The target was an MSP domain-containing protein from a Desulfobacteraceae bacterium.

Target sequence: MNPKVARLIGQAGDTIETDITITPPAINKFDITSVEAKDGAHIRFKMGEKVKSDPQRFILHISNLKPDPGRYFDKITLTTTSTLSPEISIRVFGIIREK

Starting nanobody, numbered sequentially along the chain: EVQLVESGGGVVQPGGSLRLSCVASRIPVGRYSMAWYRQTPGNQRDWLATIFRYDWTNYADSVKGRFTVSRDNAKNTVYLQMNSLRPEDTALYYCRDERHGYWGQGTLVTVSS

Predicted structure:
Amino acid sequence: MNPKVARLIGQAGDTIETDITITPPAINKFDITSVEAKDGAHIRFKMGEKVKSDPQRFILHISNLKPDPGRYFDKITLTTTSTLSPEISIRVFGIIREK
Amino acid sequence: EVQLVESGGGVVQPGGSLRLSCVASRIPVGRYSMAWYRQTPGNQRDWLATIFRYDWTNYADSVKGRFTVSRDNAKNTVYLQMNSLRPEDTALYYCRDERHGYWGQGTLVTVSS
Repeated sequence: MNPKVARLIGQAGDTIETDITITPPAINKFDITSVEAKDGAHIRFKMGEKVKSDPQRFILHISNLKPDPGRYFDKITLTTTSTLSPEISIRVFGIIREK
Repeated sequence: EVQLVESGGGVVQPGGSLRLSCVASRIPVGRYSMAWYRQTPGNQRDWLATIFRYDWTNYADSVKGRFTVSRDNAKNTVYLQMNSLRPEDTALYYCRDERHGYWGQGTLVTVSS
């Protein structure tokens, strides 16, 4: 499974958001029991509403909270009910430019 | 030292309701994923519900629509509202800090037929 990467790129003061989609395989249904950031200082994250046409899909909305220019990295770890995929990691990169 | 203390368990008839509380010390319940699990003898602990940072929630299919997880950050307390209880819901119920792996001691819920 390829690593997931969230890139939050934009100008200081702007709304900077990205979405990460997690689709469990049909043969390995699971739920997400935990979502935690390693640092968490510069990001807000929230699981989106389930889509009825694809009820196995999870969408994680990630937003930048850094008010000033700069760069940061973080890691979001999701814990699942799956014994095959108990943990999913998302690398987060922020690149916040001057206006 | 982090402590999680569950309360509110008891004996209730099928179709009844109970509200469980989990009071935390030394961790702010609003900052981390907080979850409820339950366990019957001889079985693994089953995940039921999580309230995540920023107050979004997720539920196991077996309890969705009947159970509601919430929290009150001022009281540093996580709740599990359990409605339409069934005999199958009889179990020891645990609160867990998902970031650090701390467990409470559990509170017993008995749904008698």

Every structure and binding effect here was computed, and would need confirming by experiment.

## Trial 1: E98G

We began in the binder's CDR3, where Glu98 rested against the target's Ser34. Compared with the starting nanobody, the binder carrying E98G showed a predicted gain in affinity, and it became the working design. Glycine only grazed target Ser34 and Glu36, and binder Arg99 eased away from Glu36. Removing the side chain may have relieved crowding, or repulsion from that target glutamate.

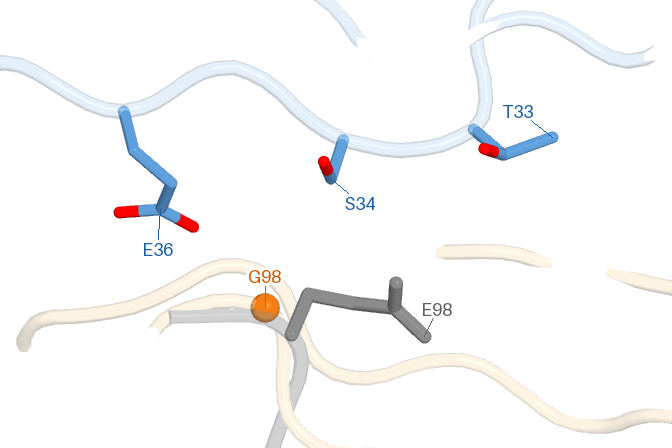
The E98G swap near target Thr33, Ser34 and Glu36, with the old side chain gray, the new one orange and target residues blue. Dashes in these pictures mark polar contacts in a single prediction; the description keeps to bonds found in a majority of the models.

## Trial 2: G98N

Next, G98N replaced that glycine, which lightly brushed target Ser34 and Glu36. The swap probably left the binder holding the target less tightly, so glycine stayed. Yet asparagine met target Ser34 and hydrogen-bonded to the backbone of target Thr33, while binder Arg99 bonded to the backbone of target Ala37. Perhaps fitting in even a neutral side chain cost more than those bonds repaid.

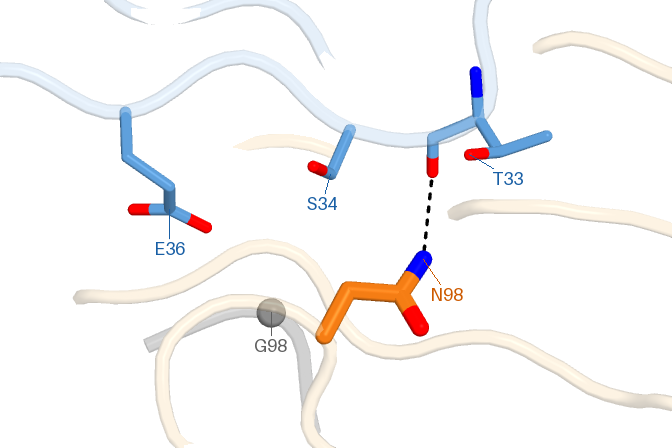
G98N beside target Thr33, Ser34 and Glu36.

## Trial 3: S33R

In CDR1, binder Ser33 lay against target Ser34 and hydrogen-bonded to the target's Val35 backbone and Glu36. Once S33R was made, the binder was expected to grip far more loosely than the working design. No reliable bound arrangement emerged. Arginine might have complemented Glu36 in charge, but was probably too long for this snug spot.

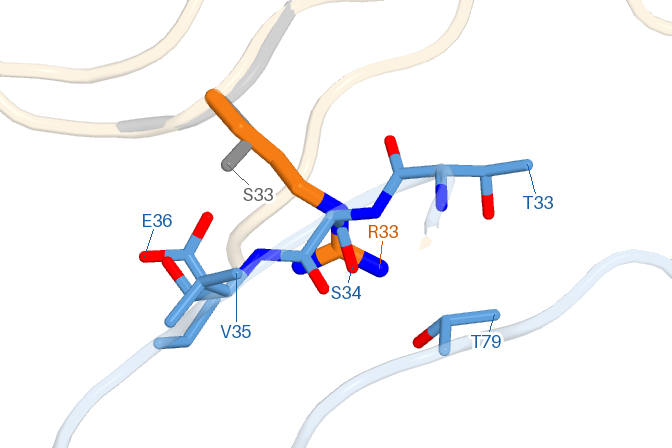
S33R laid onto the earlier design's pose, with target Thr33, Ser34, Val35, Glu36 and Thr79.

## Trial 4: Y54R

Over in CDR2, binder Tyr54 leaned on target Arg44 and Phe45. Relative to the working design, Y54R brought a large loss of computed affinity. The new arginine still touched target Arg44, putting positive charges together, but lost Phe45, which binder Arg53 now reached. Losing the aromatic ring probably hurt, and repulsion may have added to the cost.

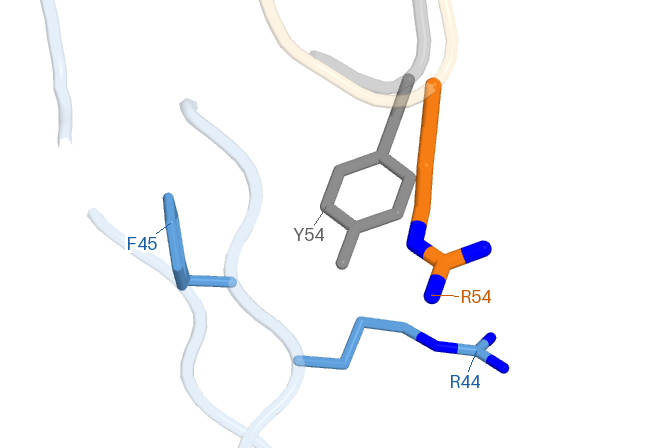
Y54R with target Arg44 and Phe45.

## Trial 5: S33A

S33A removed the hydroxyl from binder Ser33, the residue touching target Ser34, Val35 and Glu36. The model suggested that this left the binder holding on less tightly. Alanine kept the Ser34 contact and the bond from its own backbone to Glu36, but the side-chain hydrogen bonds to Val35 and Glu36 disappeared. So the hydroxyl seemed to matter, beyond serine simply being small.

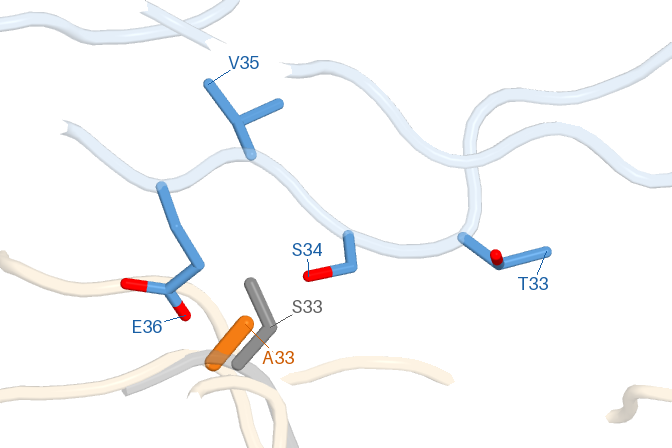
S33A alongside target Thr33, Ser34, Val35 and Glu36.

## Trial 6: R99K

Back in CDR3, binder Arg99 only skimmed target Glu36. With R99K in place, the predicted grip was about as tight as the working design's, and arginine was retained. Lysine made the same glancing contact, so there was apparently little here to disturb.

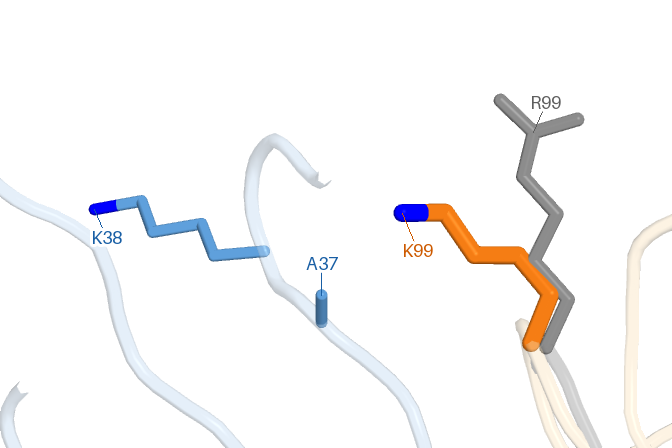
R99K with target Ala37 and Lys38.

## Trial 7: G98D

G98D put an acid at binder Gly98, which had been just within reach of target Ser34 and Glu36. Against the working design, this variant showed a steep drop in predicted affinity. Aspartate hydrogen-bonded to target Thr33 and touched Ser34, and binder Arg99 settled against target Glu36. Crowding was again plausible, perhaps worsened by a negative charge near Glu36.

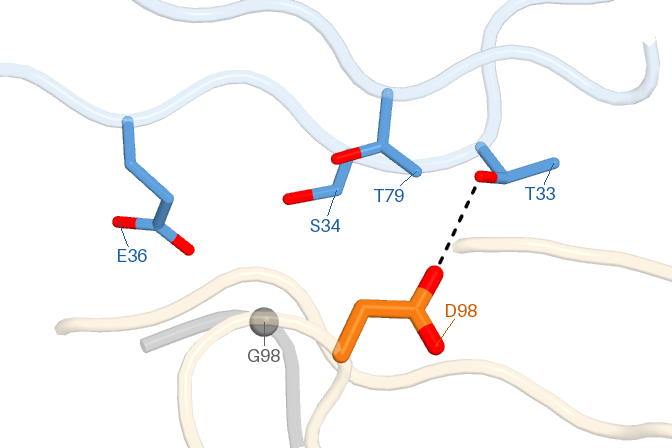
G98D among target Thr33, Ser34, Glu36 and Thr79.

## Trial 8: S33H

What about a polar ring in place of binder Ser33, with its hydrogen bonds to target Val35 and Glu36? S33H probably left the binder attached much less tightly. The variant could not be placed on the target with confidence. Histidine can form hydrogen bonds too, but likely needed more room than this site offered.

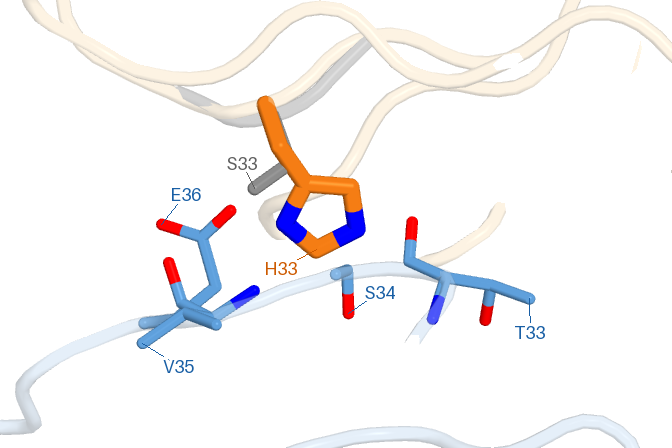
S33H overlaid on the earlier design's pose, near target Thr33, Ser34, Val35 and Glu36.

## Trial 9: R99M

R99M removed the charge from binder Arg99, which made only fleeting contact with target Glu36. After the swap, the binder was expected to grip about as tightly as the working design, which stayed unchanged. Methionine had no lasting contact with the target, suggesting that neither this side chain nor its charge contributed much.

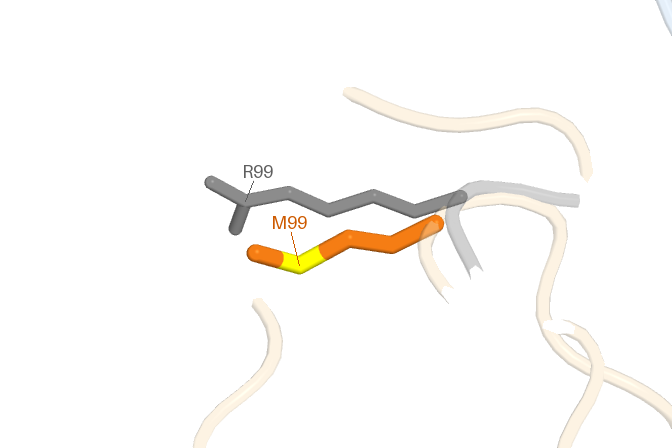
R99M, with no target residue close enough to be drawn.

## Trial 10: F52Q

Binder Phe52, in CDR2, lay across target Thr33, Ser34 and Val35. Compared with the working design, F52Q showed essentially no change in predicted affinity, and was not carried forward. Glutamine kept the Val35 contact and hydrogen-bonded to the backbone of target Phe45 and Met47. Binder Tyr54 picked up target Lys46, while binder Trp56 left it, bonding to the target's Gly48 backbone and touching its Phe58. These new interactions may have offset the lost ring.

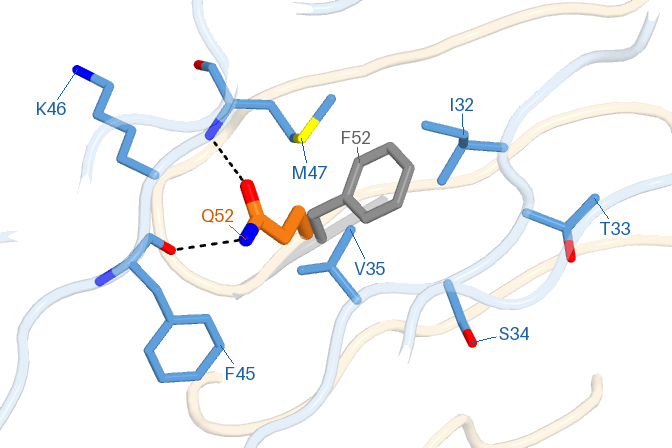
F52Q with target Ile32, Thr33, Ser34, Val35, Phe45, Lys46 and Met47.

## Trial 11: A35L

Binder Ala35, at the end of CDR1, scarcely reached target Thr33. A35L probably left the binder holding the target about as tightly, so alanine remained. Leucine did make fuller contact, with target Thr33 and Ser34, but those small polar residues may have offered little reward for a greasy side chain.

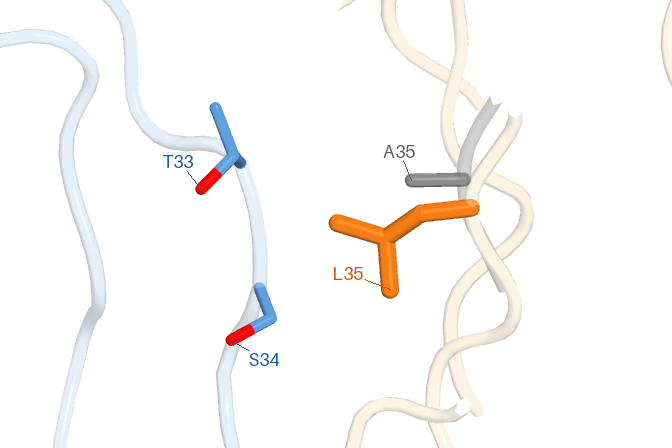
A35L next to target Thr33 and Ser34.

## Trial 12: S33F

S33F put a nonpolar ring where binder Ser33 nestled against target Ser34 and bonded to Val35 and Glu36. With that swap, the modelled grip was far looser than the working design's. As with arginine and histidine, no trustworthy complex was found. Such different chemistries faring alike pointed to size as the shared problem.

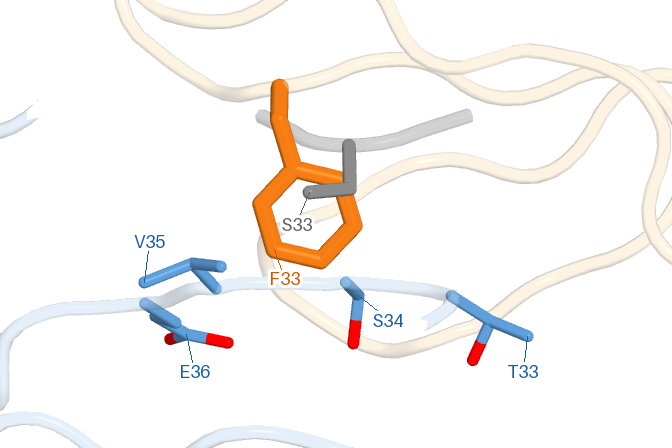
S33F superimposed on the earlier design's pose, with target Thr33, Ser34, Val35 and Glu36.

## Trial 13: Y54I

Y54I exchanged the binder tyrosine that rested on target Arg44 and Phe45 for a branched hydrocarbon. Next to the working design, this binder showed a large predicted loss of affinity. Isoleucine touched Arg44 but missed Phe45. Since it carried no charge, repulsion could not explain the losses from both swaps at this position. The flat ring, which can lie along an arginine, seemed to be what counted.

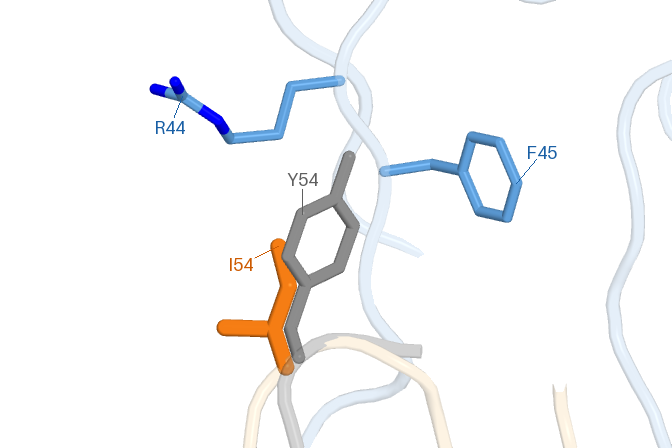
Y54I facing target Arg44 and Phe45.

## Trial 14: Y32H

In CDR1, binder Tyr32 sat against target Glu36. Y32H probably left the binder holding the target more tightly, and it joined E98G in the working design. Histidine preserved the contact and added a hydrogen bond to Glu36. Its shorter ring likely placed a donor where the carboxylate could use it.

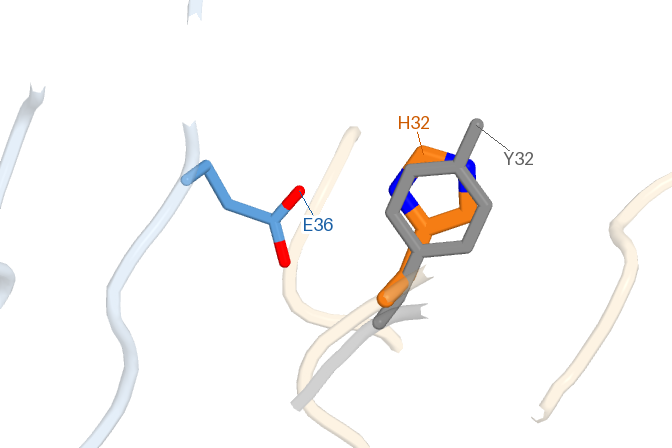
Y32H beside target Glu36.

## Trial 15: G98K

G98K brought a positive charge to binder Gly98, at the fringe of target Ser34 and Glu36. Once it was made, the binder was predicted to grip far more loosely than the working design. Lysine pressed against target Thr33 and Ser34, and binder Arg99 met target Glu36. However, binder His32 no longer lay snugly against Glu36, and binder Tyr54 lost target Phase-to-ring contact with Phe45. Acidic, neutral and basic side chains had all trailed glycine, suggesting a need for space or backbone flexibility.

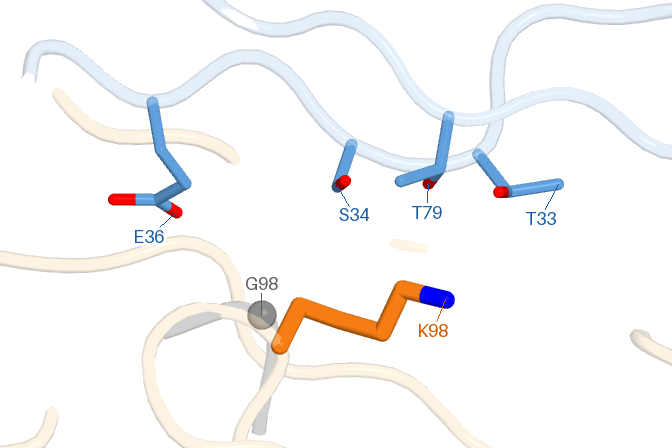
G98K with target Thr33, Ser34, Glu36 and Thr79.

## Trial 16: W56S

Binder Trp56, in CDR2, covered target Val35, Lys46 and Met47. In comparison to the working design, W56S showed a gain in computed affinity, and it was kept. Serine hydrogen-bonded to the backbone of target Met47. Around it, binder Phe52 gained target Met47, binder Tyr54 gained target Lys46, and binder Asn58 bonded to target Asp31. Binder Phe52 also let go of target Thr33, and binder Ser33 lost its side-chain bond to target Glu36. Removing the bulky ring may have let CDR2 settle more closely.

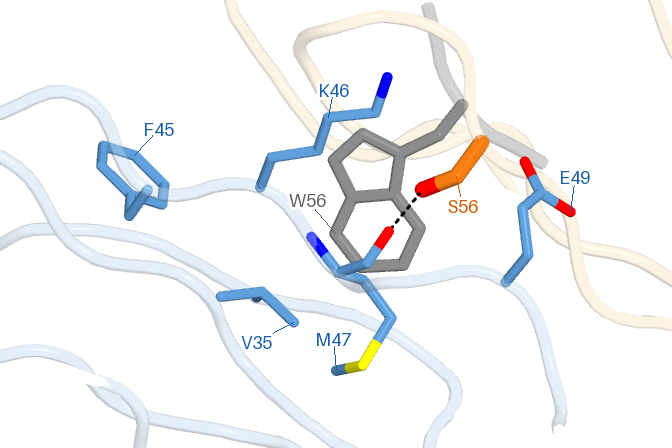
W56S with target Val35, Phe45, Lys46, Met47 and Glu49.

## What the predictions favored

The best design overall combined E98G, Y32H and W56S. It had a confidently modelled interface and was predicted to bind far better than the starting nanobody.

Final sequence: EVQLVESGGGVVQPGGSLRLSCVASRIPVGRHSMAWYRQTPGNQRDWLATIFRYDSTNYADSVKGRFTVSRDNAKNTVYLQMNSLRPEDTALYYCRDGRHGYWGQGTLVTVSS

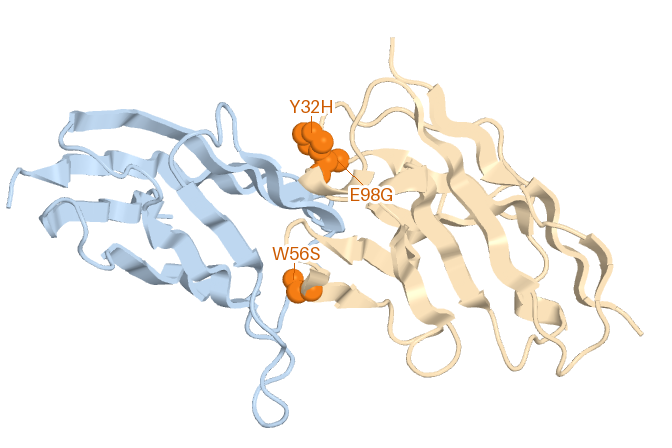
The whole final complex, with the target pale blue, the binder pale orange and side chains that differ from the start as orange spheres.

So what did this target want? Along its stretch from Asp31 to Glu36, the predictions favored a close, hydrogen-bonded fit: a small hydroxyl at binder position 33 for the target's Val35 backbone, histidine at binder 32 for target Glu36, and glycine at binder 98. Binder Trp47, Thr50 and Asn58 also held this stretch, though they were never varied.

On the target's neighboring strand, the predictions favored an aromatic ring at binder 54, against Arg44, Phe45 and Lys46, and a small polar residue at binder 56, for the Met47 backbone. Binder position 52 accepted either phenylalanine or glutamine, and the swaps at binder 35 and 99 mattered little.

The things to avoid were bulk at binder 33, a side chain at binder 98 (especially a charged one) and loss of the ring at binder 54. Extra contacts alone did not ensure tighter predicted binding, and making room sometimes did more.